Designing a minibinder against ribosomal protein bL25

The target is large ribosomal subunit protein bL25 from Blochmannia, possibly a single domain of it: MLIIKAILRTEIKKSITRKIRKNGGCPAVIYNKNKSPNINVQLSNKDLSHPENVHYFLKNNKVQILINNEFTITAKIQDVQYHPYKSNIIHIDFIHITTQSRS

The starting design is an 83-residue minibinder: SPKFAITTTLESENNVTIEIRLVDDDDDDDDLRLRLRFTRKPDGTVDLDYDPSDKLPPEELNRMVALAFDAYRELMKELEALQ

This is the structural model for those sequences.
């Protein structure tokens, strides 16, 4: 299962999103299945551009998101938006998968 | 700045539940909450399951998640100091 490194975003304004992309990052969103508010993170396009990761995004949809090198969220890739001329990923939507049985 | 109420429950050595509620001085709405379950894995990483309420403002969720991370780290420090 692919592990994607992410950093939790505490600011969600559009000016921050543009700065993230300018600095080689990729904004991403982790949705909950209940259409509840979502977690915003940033990824690295450097890691996303590795051939193994590109192939994985084209073929598979289940990943672990490692937030701040500490906390993992299991998620599915719901949507990937690519730059029209660059091999850059502009945005990724994830959907959270519960890893524990309900008790 | 909104106020937060944090409840930490140690379910077991490897399982912690943290609930964060957004509390307004003028309005106490129980539907403004985030529940997180932290499960420590053998490889040292911590799995996170989270369940926000439907009415929670999106801009608050990331702050509440960050607060929960801090609360978890503090709890784990305290537990290690006791053992």
């Amino acid at each position: 299962m692919l592990i994607i490194k992410a950093i939790l975003r505490t600011e969600i304004k559009k000016s921050i999103t543009r700065k993230i992309r300018k600095n080689g990052g990729c904004p991403a969103v982790i949705y909950n299945k209940n259409k509840s508010p979502n977690i915003n993170v940033q990824l690295s396009n450097k890691d996303l551009s590795h051939p193994e990761n590109v192939h994985y995004f084209l073929k598979n949809n289940k990943v672990q998101i490692l937030i701040n090198n500490e906390f993992t969220i299991t998620a599915k890739i719901q949507d990937v938006q690519y730059h029209p001329y660059k091999s850059n990923i502009i945005h990724i939507d994830f959907i959270h998968i519960t890893t524990q049985s309900r008790s | 700045s909104p106020k937060f109420a944090i409840t930490t429950t140690l379910e077991s050595e490897n399982n912690v539940t943290i609930e964060i509620r957004l509390v307004d001085d003028d309005d106490d709405d129980d539907d403004l909450r985030l529940r997180l379950r932290f499960t420590r894995k053998p490889d040292g990483t911590v799995d996170l399951d989270y369940d926000p309420s439907d009415k929670l403002p999106p801009e608050e969720l990331n702050r509440m998640v960050a607060l929960a991370f801090d609360a978890y780290r503090e709890l784990m420090k305290e537990l290690e100091a006791l053992q």

All structures and binding outcomes here are computed, not measured.

1. What happens when the binder takes L48K+S53D, in its fourth strand and the following loop? The pair is predicted to be severely damaging. Binder Leu48 lies against target Ile73 and shares backbone hydrogen bonds with target Thr72, while Ser53 only grazes target Pro37. The variant has no reliable placement. A charge at the hydrophobic strand contact is the likelier cause, though the two mutations are not tested separately.

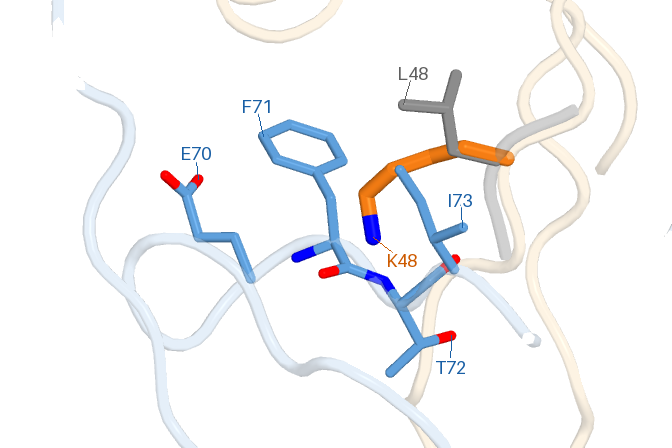
L48K beside target Glu70, Phe71, Thr72 and Ile73, with the old side chain gray, the new one orange and the target blue. These views use one predicted model apiece and draw its polar contacts as dashes; the text counts only contacts that most of the models share.

2. How does P52Q+D54Y fare, in the same strand and loop? It scores below the working design, still the starting sequence. Binder Pro52 rests on target Asn32 and Pro37; glutamine keeps the second but trades the first for target Ser36. Tyr54 finds no lasting partner, and binder Asp49 loses contacts with target Thr98 and Thr99. Proline's compact, rigid ring may help seat this strand.

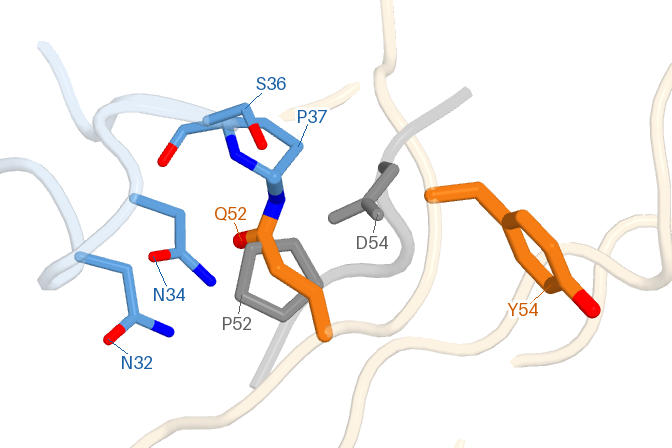
P52Q+D54Y with target Asn32, Asn34, Ser36 and Pro37.

3. And D49E+P52K, both in the fourth strand? This variant underperforms in silico. Binder Asp49 hydrogen-bonds to target His96 and Thr99, whereas the longer glutamate merely brushes target Gln100. Lys52, like glutamine before it, loses target Asn32. The binder shifts, picking up other contacts but giving up two with target Phe71 and a backbone link to target Thr72.

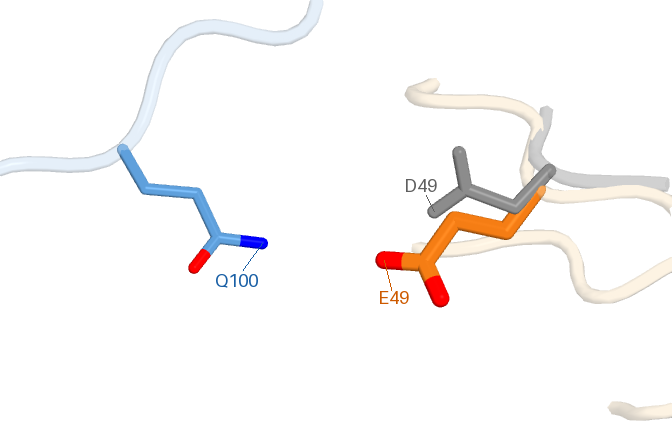
D49E near target Gln100, with the old binder overlaid.

4. What about N62H+R73Y, in the binder's first helix? It comes out far behind in the prediction. Binder Asn62 hydrogen-bonds to the backbone of target Arg9 and Asn40; histidine swaps the latter bond for one to target Thr10. Tyr73 cannot form the salt bridge that Arg73 makes with target Glu70. Either change could be costly.

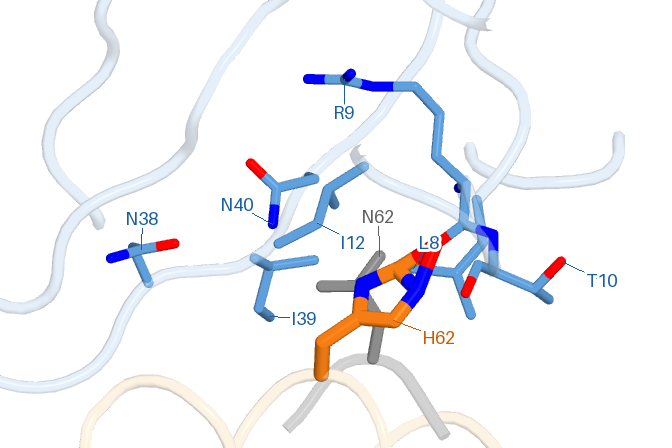
N62H among target Leu8, Arg9, Thr10, Ile12 and Asn38 to Asn40.

5. What does the model make of V46T+F69Y, which adds hydroxyl groups to the fourth strand and first helix? It scores far below the working design, with no dependable pose. Binder Val46 and Phe69 both contact target Phe71, and Phe69 also reaches target Leu8 and Ile67. Burying a hydroxyl without a partner costs energy, so this greasy patch probably resists the added polarity.

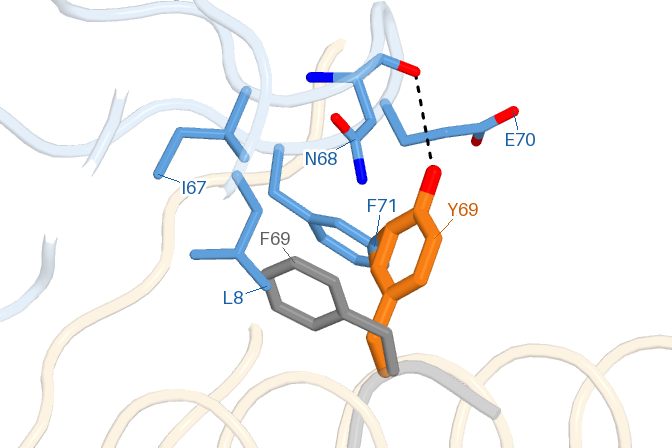
F69Y with target Leu8, Ile67, Asn68, Glu70 and Phe71.

6. How do two leucine-to-isoleucine swaps, L48I+L56I, compare? They are predicted to be tolerated, scoring about level, and are not carried forward. Binder Ile48 keeps leucine's contacts and adds target Phe71, while Ile56, in the loop, draws away from target Pro37. Position 48 appears to accept another hydrophobic shape, although a gain and a loss could be cancelling.

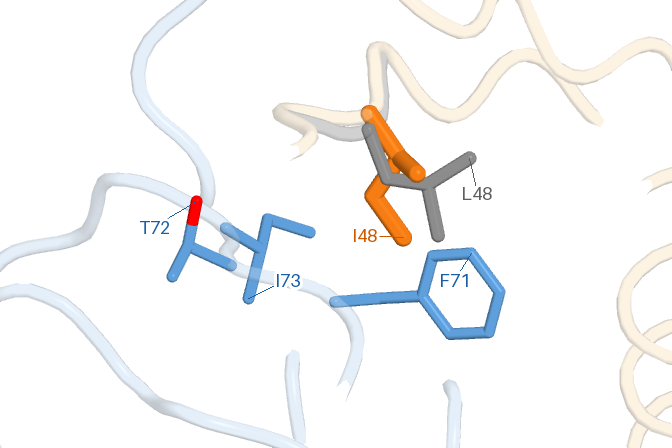
L48I against target Phe71, Thr72 and Ile73.

7. What follows from Y50L+F69W, shrinking a strand residue and enlarging a helix residue? The variant is much less likely to bind, by the model, which cannot place it with confidence. Binder Tyr50 spans target Asn32, Ile39, Ile73 and His96, a surface leucine may be unable to cover. Tryptophan may also crowd the patch around target Leu8, Ile67 and Phe71.

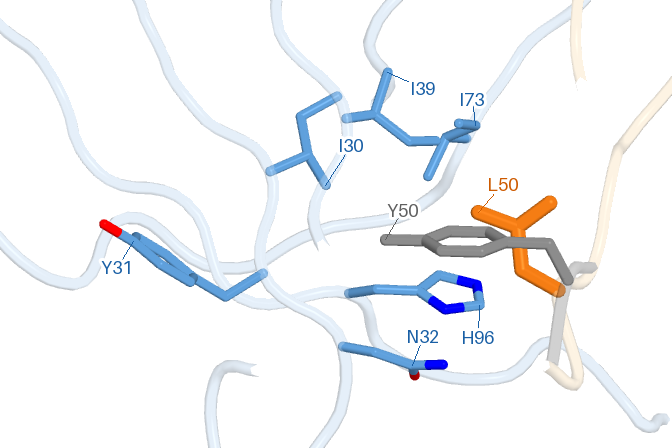
Y50L with target Ile30, Tyr31, Asn32, Ile39, Ile73 and His96.

8. Where does V46I+Y50F, both in the fourth strand, land? It outperforms the working design in silico and takes its place. Binder Phe50 retains tyrosine's contacts and adds target Ile30. Ile46 stays against target Phe71 and keeps its backbone bonding to target Thr72, though not to Glu70. Both mutations increase hydrophobicity, which plausibly suits these surroundings, but neither can be credited alone.

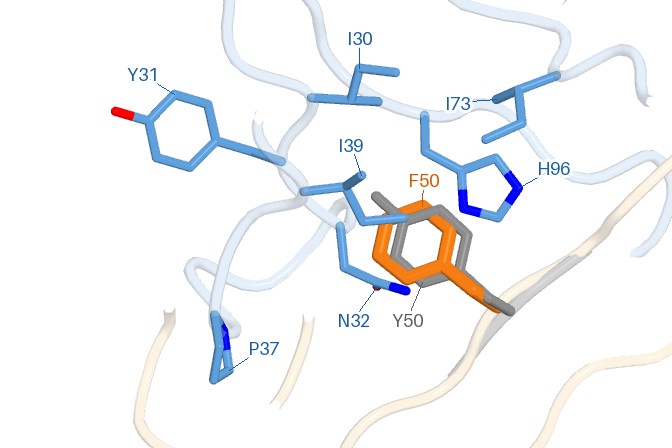
Y50F with target Ile30, Tyr31, Asn32, Pro37, Ile39, Ile73 and His96.

9. What is the effect of L48E+L61F, in the fourth strand and first helix? It falls far behind in the prediction, and no convincing pose emerges. Both charges have now accompanied a collapse at binder position 48, suggesting that target Ile73 needs a nonpolar neighbour. Phenylalanine may also be too bulky where binder Leu61 fits against target Pro37, Asn38 and Ile39.

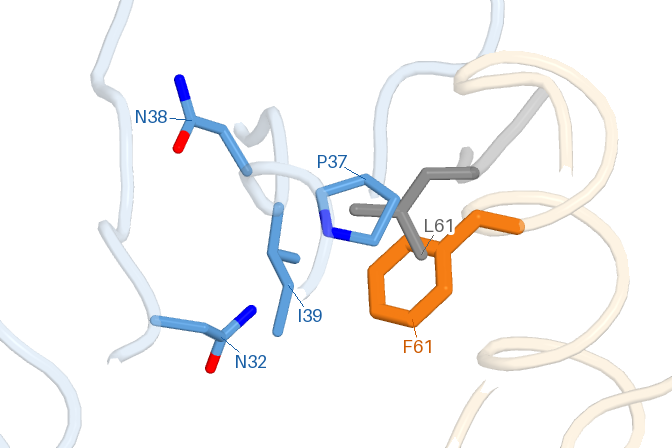
L61F beside target Asn32, Pro37, Asn38 and Ile39.

10. How does the binder respond to larger hydrophobic side chains in the loop and first helix, D54L+A66F? The variant scores below the working design. Binder Asp54 and Ala66 hardly reach the target, whereas Leu54 meets target Lys35 and Phe66 meets target Leu8. These added contacts do not explain the decline.

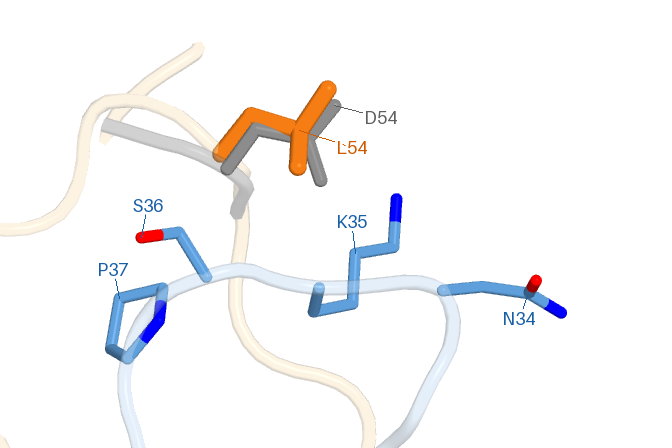
D54L near target Asn34, Lys35, Ser36 and Pro37.

11. What of P58V+L61R, early in the first helix? The pair is predicted to be strongly damaging. Binder Val58 gains target Ile12, and Arg61 hydrogen-bonds to the backbone of target Pro37 and Asn38. However, binder positions 61 and 65 both lose target Ile39, and binder Asn62 loses its bond to target Asn40. The new polar contacts seem a poor exchange for that hydrophobic packing.

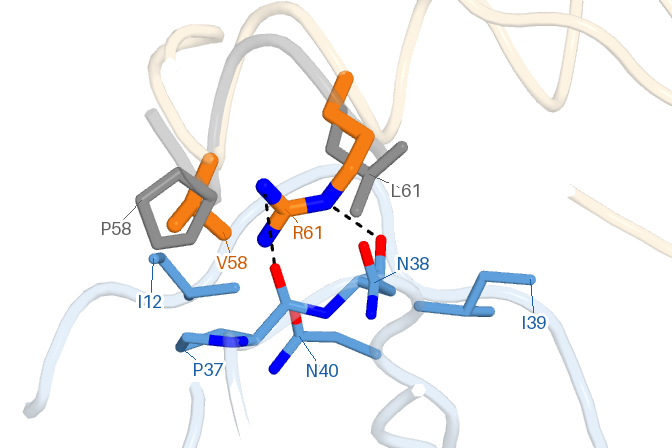
P58V+L61R with target Ile12, Pro37, Asn38, Ile39 and Asn40.

12. What comes of D54N+E59Y, in the loop and first helix? This design is less likely to bind, by the model. Neither binder position engages the target much, before or after. Yet the binder slides much as in round 3, losing contacts with target Phe71 and a backbone link to target Thr72. The local contacts do not reveal why.

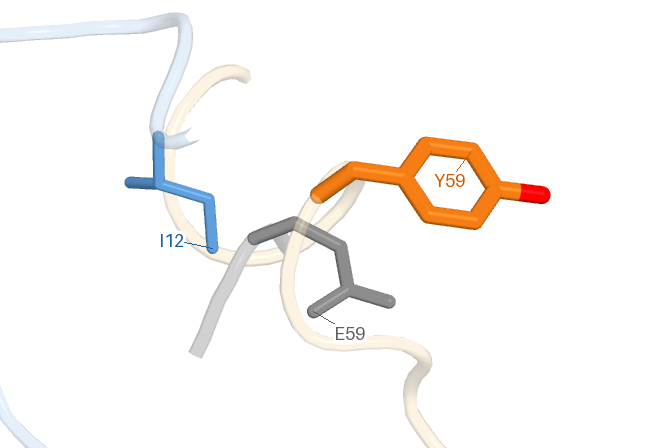
E59Y near target Ile12.

13. How about isoleucine at two helix positions, P58I+L61I? It underperforms in silico. Binder Ile58 has no consistent target contact, and Ile61 keeps target Pro37 but loses Asn38 and Ile39. Isoleucine branches closer to the backbone than leucine, so shape probably matters at position 61 as well as hydrophobicity.

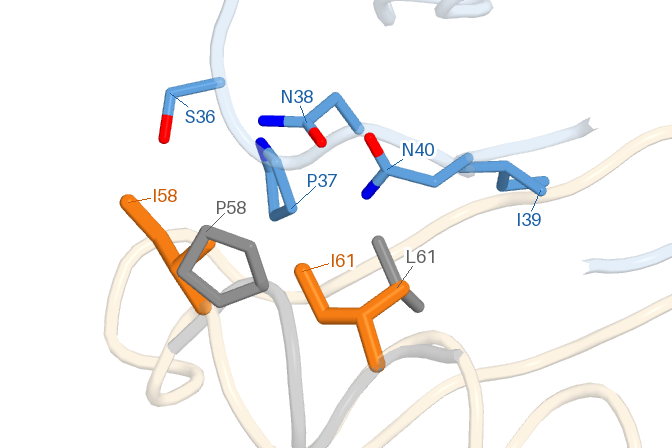
P58I+L61I with target Ser36, Pro37, Asn38, Ile39 and Asn40.

14. Where does D49N+P58A, in the fourth strand and first helix, leave the binder? It comes out about even in the prediction, and the working design stays. Binder Asn49 keeps aspartate's contacts with target His96 and Thr98 and adds hydrogen bonds to target Thr99. Ala58 gives up only glancing contacts. Set beside the glutamate of round 3, this suggests that length matters more than charge at position 49.

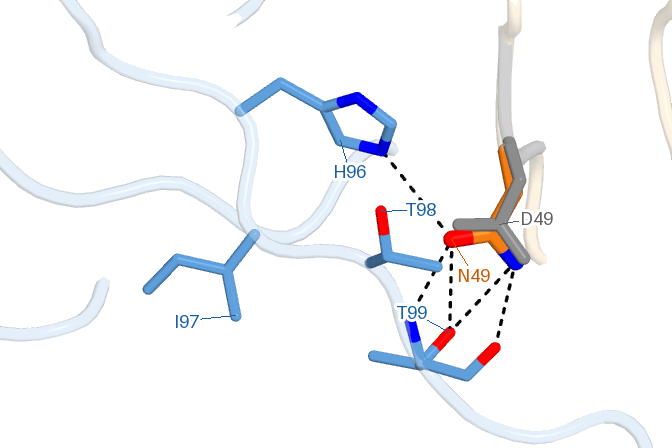
D49N with target His96, Ile97, Thr98 and Thr99.

15. What does N62Q+F69V do in the first helix? It scores far below the working design. Binder Gln62 preserves the bonds to the backbone of target Arg9 and Asn40. Val69 still touches target Phe71 but no longer reaches Leu8 or Ile67. The short valine is the more obvious suspect, though glutamine is not cleared.

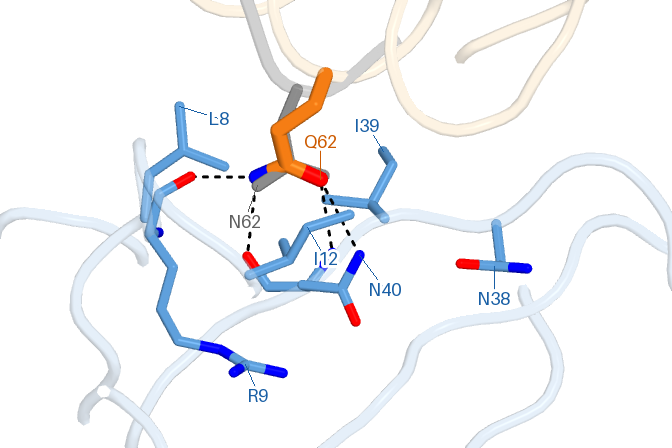
N62Q among target Leu8, Arg9, Ile12, Asn38, Ile39 and Asn40.

16. How does D47E+F69M fare, in the fourth strand and first helix? The pair is predicted to be advantageous and becomes the working design. Binder Asp47 only skims target Thr72; the longer glutamate lies against target Thr72 and Thr99 and hydrogen-bonds to Thr74. Met69 loses target Leu8 but, unlike valine, holds both Ile67 and Phe71. Glutamate's reach may supply the gain, with flexible methionine an adequate fit, but their effects are not separated.

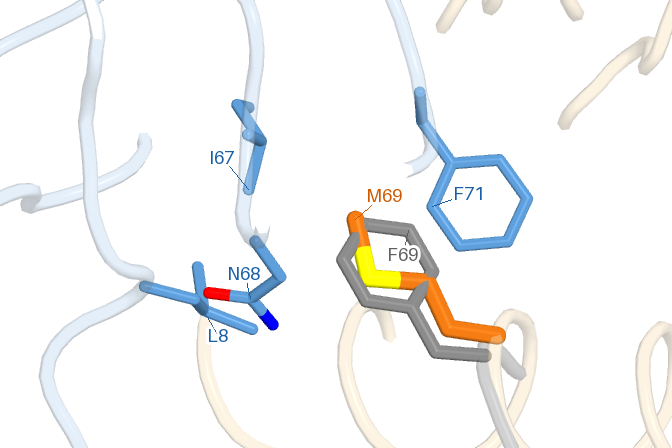
F69M with target Leu8, Ile67, Asn68 and Phe71.

The best design overall carries V46I+D47E+Y50F+F69M and scores far above the start, with a confidently predicted interface: SPKFAITTTLESENNVTIEIRLVDDDDDDDDLRLRLRFTRKPDGTIELDFDPSDKLPPEELNRMVALAMDAYRELMKELEALQ

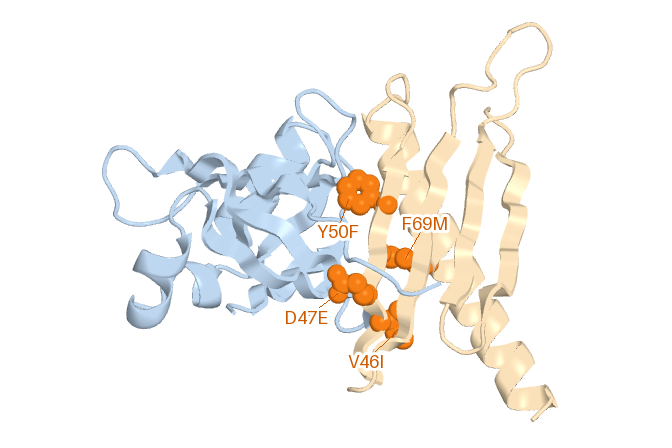
The final complex, with the target pale blue, the binder pale orange and the mutated side chains as orange spheres.

What does this target want from a binder? The predictions favor a strand that pairs with the backbone of target Thr72 and alternates in chemistry. Binder positions 46 and 48 suit aliphatic side chains, facing target Phe71 and Ile73, and position 50 suits phenylalanine, spanning target Ile30 to Asn32, Ile39, Ile73 and His96. Between them, glutamate at 47 reaches target Thr74, and a short aspartate or asparagine at 49 bonds to target His96 and Thr99. Binder Pro52 completes the strand against target Asn32 and Pro37.

On the helix, the predictions favor binder Leu61 and Val65 over target Ile39, Asn62 bonded to the backbone of target Arg9 and Asn40, and Arg73 paired with target Glu70. Methionine or phenylalanine at 69 joins binder Phe38 and Tyr72 around target Phe71.

Because the mutations come in pairs, the cautions are inferences. The predictions argue against charge at binder position 48, a hydroxyl at 46 or 69, leucine at 50, glutamate at 49, and valine or tryptophan at 69. Every tested replacement of binder Pro52, Asp54, Leu61 or Asn62 also belongs to a design that scores lower.